Interviewer: What is the target?

Designer: It is a bacterial protein, the putative mRNA interferase YoeB. The site spans a strand, the helical surface that follows it and a few nearby residues.

Interviewer: The target's sequence is MMIETDKESEEYTFEYTKKYASDIVLHKKSGQKKLLDKIASFLEELSQHPITGTGQVEPLKGYSERNVYSRRIDKKHRLIYEVFEDKKRVALLSAYGHYDE

The starting design, an 84-residue minibinder, is MKEKILELAKKAGGKPEEKSFPFVPPSKDSEELEVDLEDGYTLAYAKSKNSAVIVVIKNGEVVEQANIQDEDYYEKIKNYLLSR

This is the structural model for those sequences.
């Protein structure tokens, strides 16, 4: 029985919210190529291990019953996302600014 | 799926000119499509291995979107474009 180890590499699927999509469009219109590259690298990590990795991953306070996390895109911007472990899904909530603004 | 979206863009008045749209992680299996439509609309599609999104953009703002997990993602976008 040697089939169990491959199951742990299940990939997460993404749910793209309207807010997230609008934020990406805004960054693209603003010529923020480095920001977009950083976000793309985060999504690659999120598909494999959504709560670990680069960008100073931290759970957001005020969402006590939800698994909402933040990753640092740069000085001004954060990627905010929610993890649904039971569904193997990551909802991309926003990619512009940070919640203290 | 890319060809289906391109055909929809043509029906909505788009010209077949592809651009990149970085919604998804880069991968060997990724697909990206951005088609300018008339009246300041753009139809964008991005697919990775395990995710896909379609968005309609007007004057730099997302006005409609669908994810591949939506049951009627194609019809949702088609109906929006036909009614615009």

How do they meet?

Designer: The binder's loop from S20 to P26 lies against the target's helices, while its third and fourth strands meet target F14, Y16 and K18. All the structures and outcomes here are computed, and none has been measured in an experiment.

Interviewer: Binder N67, on the fourth strand, hydrogen-bonds to the backbone of target Y16. What does N67M do?

Designer: Predicted affinity is about the same, so the starting design stays. Methionine packs against Y16, which may make up for the lost hydrogen bond.

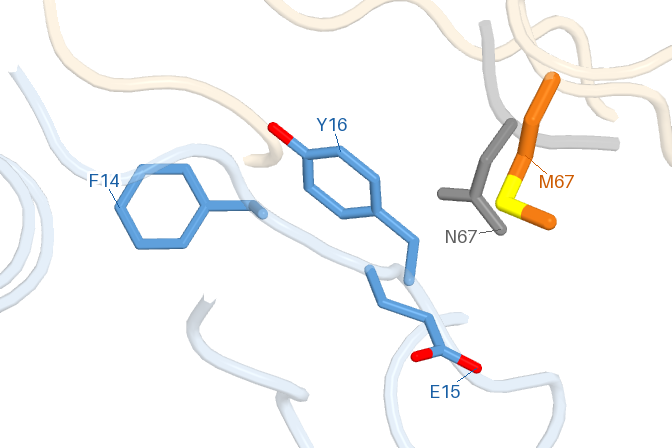
N67M near target F14, E15 and Y16, with the old side chain in gray, the new one in orange and the target's residues in blue. Each close-up shows one of several predicted models, with close polar atoms joined by dashes; the discussion ignores those that don't recur across predictions.

Interviewer: Binder F21 rests on target V25 and K28, and binder E34 forms a salt bridge with K28. What about F21R+E34Q?

Designer: The modelled interface deteriorates, and the binder has no reliable placement. Losing an aromatic contact while adding positive charge near a lysine could be responsible, but the two replacements cannot be separated.

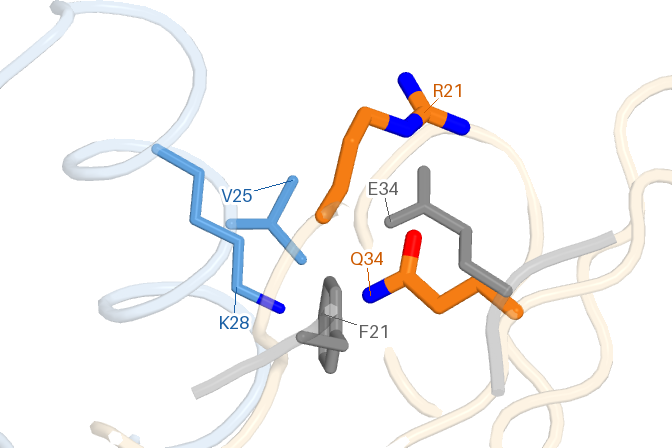
F21R+E34Q beside target V25 and K28.

Interviewer: Back at N67 and its bond to the target's Y16 backbone, how does N67Y fare?

Designer: It is predicted to be harmful, and the complex becomes too uncertain to assign contacts. Since methionine is tolerated, the trouble is probably the bulky, rigid ring more than the missing bond.

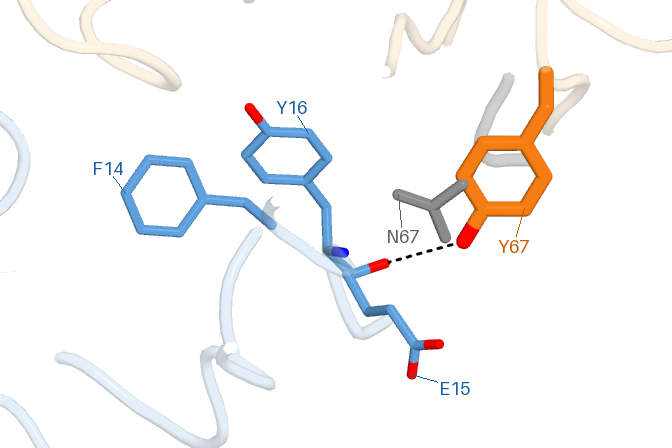
N67Y beside target F14, E15 and Y16.

Interviewer: Binder A52 only grazes target Y16, and binder Q69 grazes target F14. What happens with A52I+Q69Y?

Designer: Predicted binding hardly changes, and neither is kept. I52 remains marginal, while Y69 hydrogen-bonds to target T13 and packs against T13 and R89. However, binder N50 leaves T13 and binder S51 loses its bond to the F14 backbone, so gains and losses may cancel.

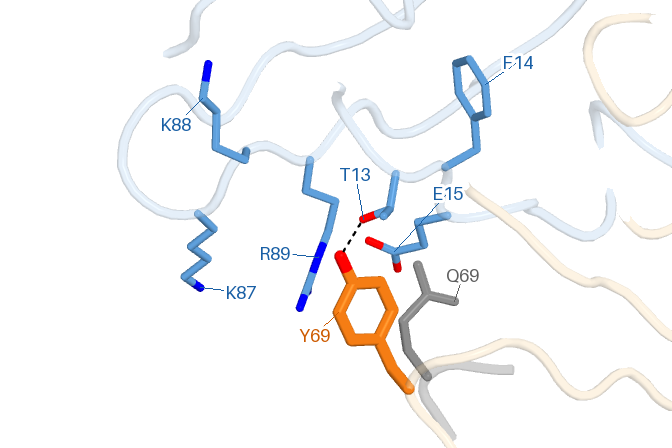
Q69Y with target T13, F14, E15 and R89.

Interviewer: Binder V24 lies against target Y16, and binder K49 makes a salt bridge with target E11. And V24E+K49E?

Designer: This pair is predicted to diminish binding, with no dependable docking arrangement. One new carboxylate replaces a nonpolar contact and the other could repel E11; either might be the cause.

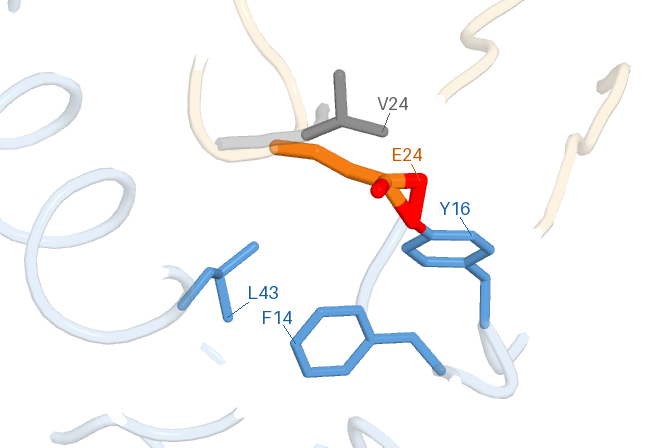
V24E with target F14, Y16 and L43.

Interviewer: The mutant F21P+Q69I alters the ring on target V25 and K28 and the glutamine that skims F14. What is the result?

Designer: It is predicted to be harmless, without being an advance. P21 only brushes K28, and I69 packs against target E15. The ring at 21 seems dispensable, at least with that new contact present.

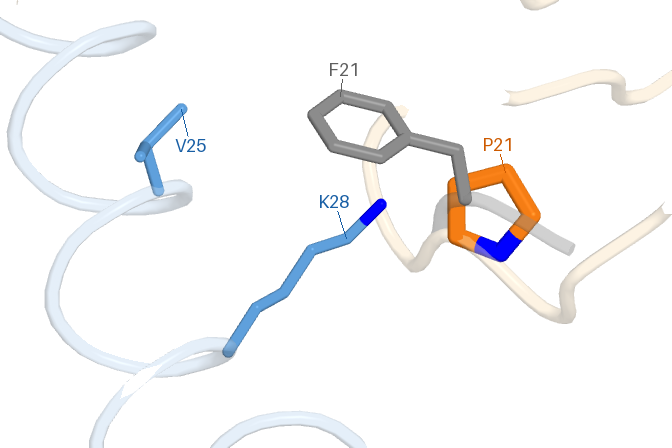
F21P near target V25 and K28.

Interviewer: Binder P22 contacts target L36. Binder Q65 lies against target K18 and hydrogen-bonds to the Y16 backbone. What does P22F+Q65L give?

Designer: Predicted affinity is much higher, and this becomes the best design so far. F22 only lightly touches target I24 and L36, while L65 packs against Y16 and K18. Leucine plausibly suits the aromatic ring and the lysine's hydrocarbon stem, though neither replacement can take the credit alone.

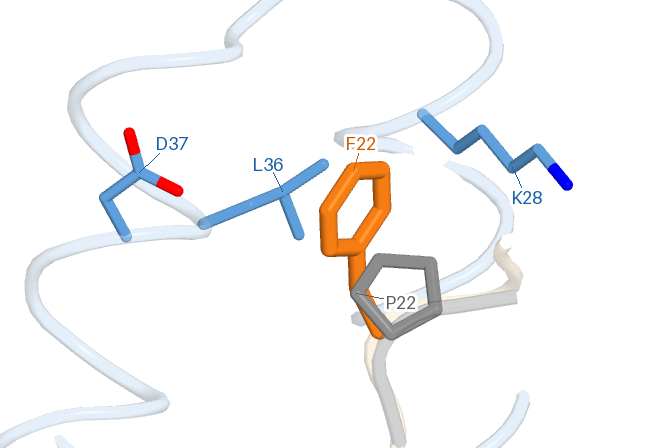
P22F with target K28, L36 and D37.

Interviewer: From there, consider A12L+F22Y. Binder A12, in the first helix, has no lasting target contact, and F22 has those light ones.

Designer: The modelled interface improves, and both are carried forward. Y22 settles against target L36, and binder Q69 now contacts target R89. L12 still makes no steady contact, so any contribution from it is presumably indirect, perhaps through the binder's own packing.

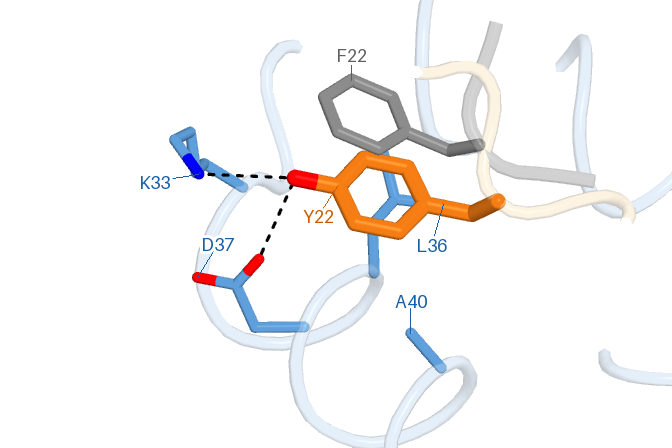
F22Y with target K33, L36, D37 and A40.

Interviewer: Binder P25 sits on target L43 and E44, and binder V62 on target K18, A21 and S22. How about P25M+V62Q?

Designer: That is computed to be strongly unfavorable. M25 merely skims target A40, L43 and E44. Q62 keeps K18 and hydrogen-bonds to S22, but loses A21. Compact nonpolar residues may fit these helical surfaces better than long, flexible ones, though the loss cannot be assigned to one position.

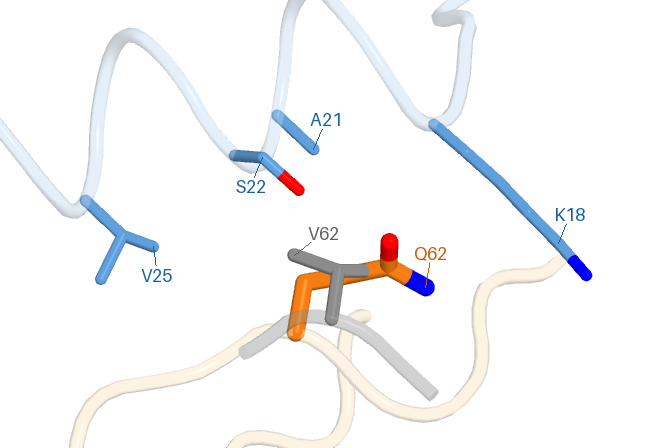
V62Q with target K18, A21, S22 and V25.

Interviewer: Binder E34 pairs with target K28, and L65 packs against target Y16 and K18. What does E34M+L65Y do?

Designer: The modelled interface deteriorates sharply. M34 rests against K28 without a salt bridge, and Y65 contacts T17 and K18 instead of Y16. Binder N67 also loses target E15, and Q69 loses R89. Tyrosine may be disturbing that strand, but M34 could contribute too.

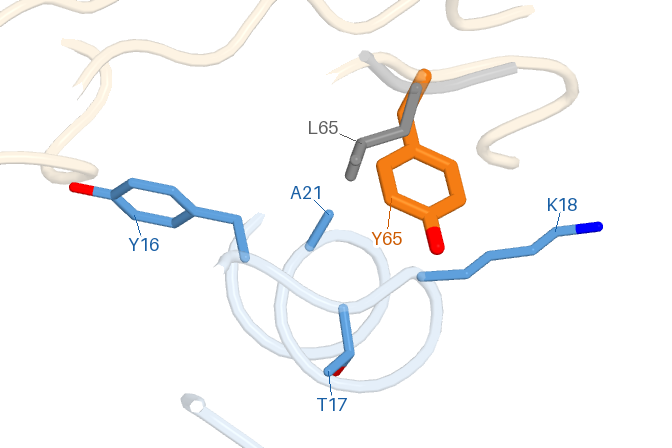
L65Y with target Y16, T17, K18 and A21.

Interviewer: Y22 lies against target L36. What if it goes back to phenylalanine, with Y22F alone?

Designer: Predicted affinity is essentially unchanged, and tyrosine stays. F22 also packs against L36, so the hydroxyl appears unimportant. That hints that A12L contributed to the earlier gain, although it never appears alone.

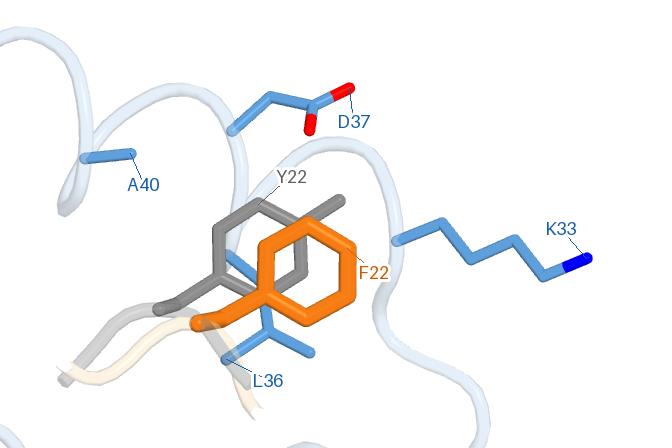
Y22F with target K33, L36, D37 and A40.

Interviewer: In the best design so far, P26 is only just in reach of target A40. What about P26K?

Designer: It is computed to be neutral and is not adopted. K26 packs against A40, binder Y22 reaches target K28, and binder N50 bonds to the target's E11 backbone. Extra contacts need not mean higher predicted affinity.

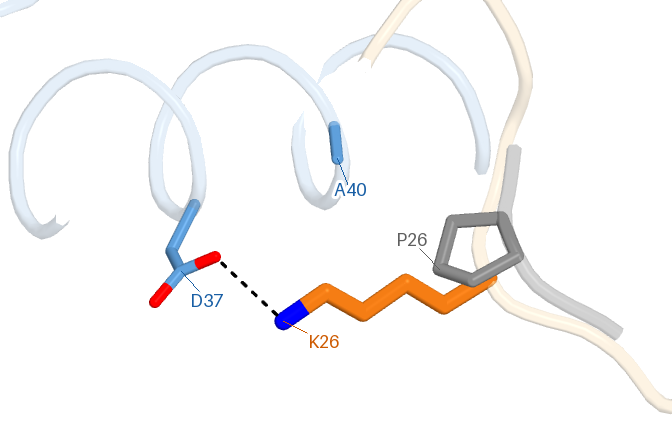
P26K near target D37 and A40.

Interviewer: P26A+L65V shrinks both that proline by A40 and the leucine on target Y16 and K18. How does it do?

Designer: The modelled interface is about as good, so nothing is carried forward. A26 brushes target E44, and V65 keeps both partners. N50 again bonds to the E11 backbone, while V62 loses K18. A smaller aliphatic residue seems adequate at 65.

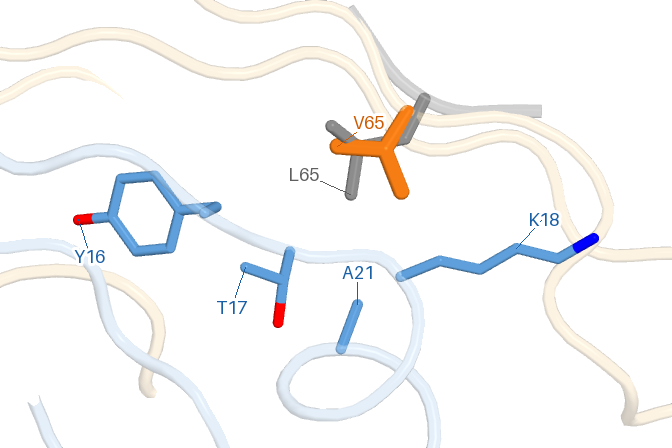
L65V with target Y16, T17, K18 and A21.

Interviewer: Binder I68, in a loop, makes only glancing contact with target T13. And I68M?

Designer: Predicted binding stays level. Methionine finds no consistent partner on the target, suggesting that this position contributes little directly.

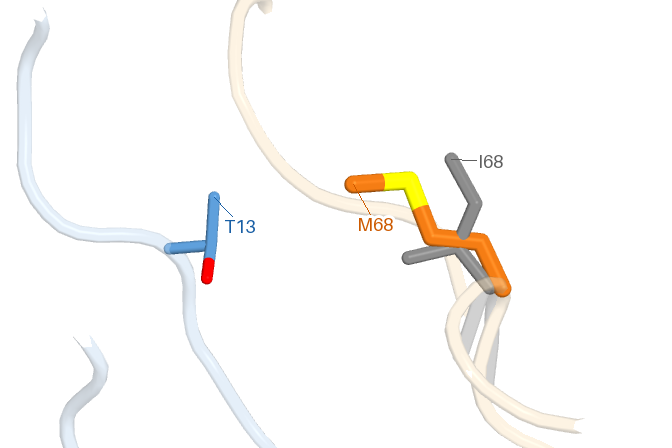
I68M near target T13.

Interviewer: Binder N50 lightly touches target E11 and T13. What does N50D change?

Designer: It is predicted to be harmless, but no better, and is left out. D50 skims T13, and binder K49 regains its salt bridge with E11. That might offset the cost of an acid near a glutamate.

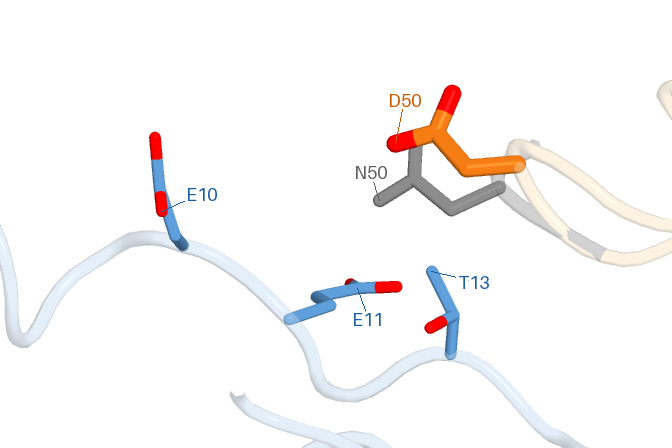
N50D with target E10, E11 and T13.

Interviewer: E34 still forms its salt bridge with target K28. What happens with E34R?

Designer: This replacement is predicted to boost binding, giving a new best design so far. R34 sits close to K28, positive beside positive, and binder Y22 now packs against K28. Perhaps the lysine is freed to lie against the ring, but the contacts do not really explain the gain. The salt bridge, at least, appears unnecessary.

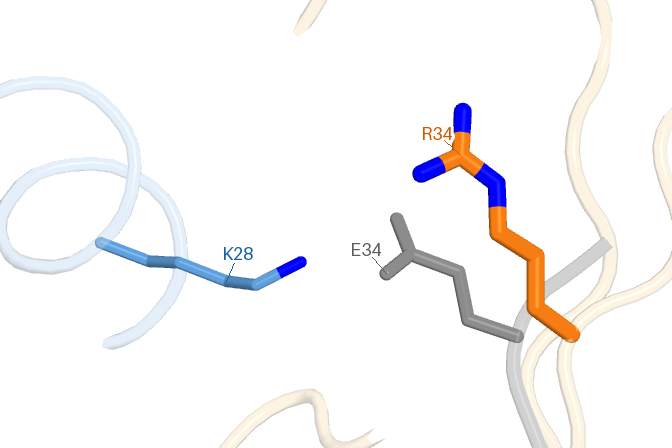
E34R beside target K28.

Interviewer: Binder V53, on the third strand, packs against target Y16. How does V53S compare?

Designer: Predicted affinity is far lower. Serine still contacts Y16, but Y22 loses target K28 and S51 loses its bond to the target's F14 backbone. Binder V24 gains contact with Y16, P25 with F14, and N50 bonds to the target's Y12 backbone, without rescuing the mutant. Valine probably covers the aromatic ring better and supports the strand more firmly than small, polar serine.

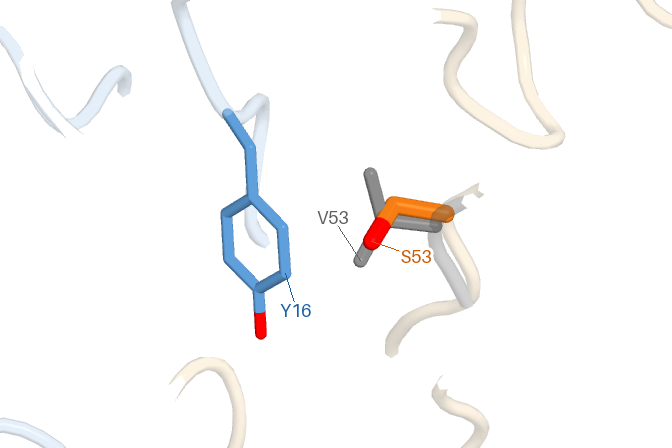
V53S beside target Y16.

Interviewer: Which design is best overall?

Designer: It is the one carrying A12L+P22Y+E34R+Q65L. Its interface is modelled with confidence, and its predicted affinity is much higher than at the start.

Its sequence is MKEKILELAKKLGGKPEEKSFYFVPPSKDSEELRVDLEDGYTLAYAKSKNSAVIVVIKNGEVVELANIQDEDYYEKIKNYLLSR

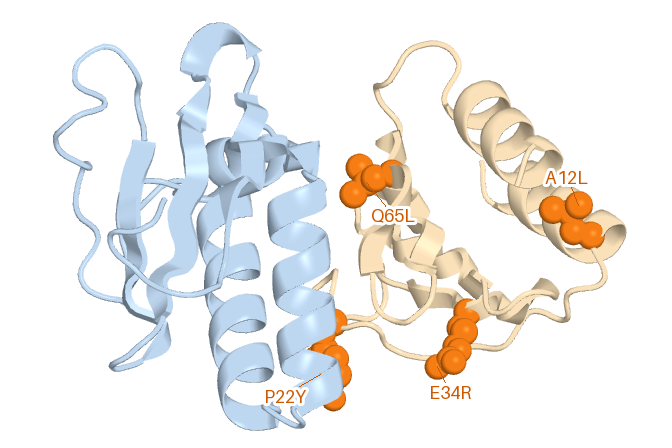
The whole final complex, with the target pale blue, the binder pale orange and the side chains that differ from the start as orange spheres.

Interviewer: So what does this target want from a binder?

Designer: The predictions favor nonpolar cover around target Y16 and K18, with valine at binder position 53 and leucine or valine at 65. Nearby, binder S51 and Q69 hydrogen-bond to the F14 backbone, F23 and N67 bond to the Y16 backbone, and E64 forms a salt bridge with K18.

Along the target's helices, the favored design has an aromatic ring at 22 against L36, F23 against A21 and I24, and compact P25 and V62 against L43 and A21 respectively. Arginine is preferred over glutamate at 34, for unclear reasons, while 26, 50 and 68 tolerate the replacements tried.

The predictions argue against serine at 53 and tyrosine at 67. They also disfavor F21R+E34Q, V24E+K49E, P25M+V62Q and E34M+L65Y, though only as pairs. Each of those puts a polar, charged or larger side chain where a nonpolar one already fits.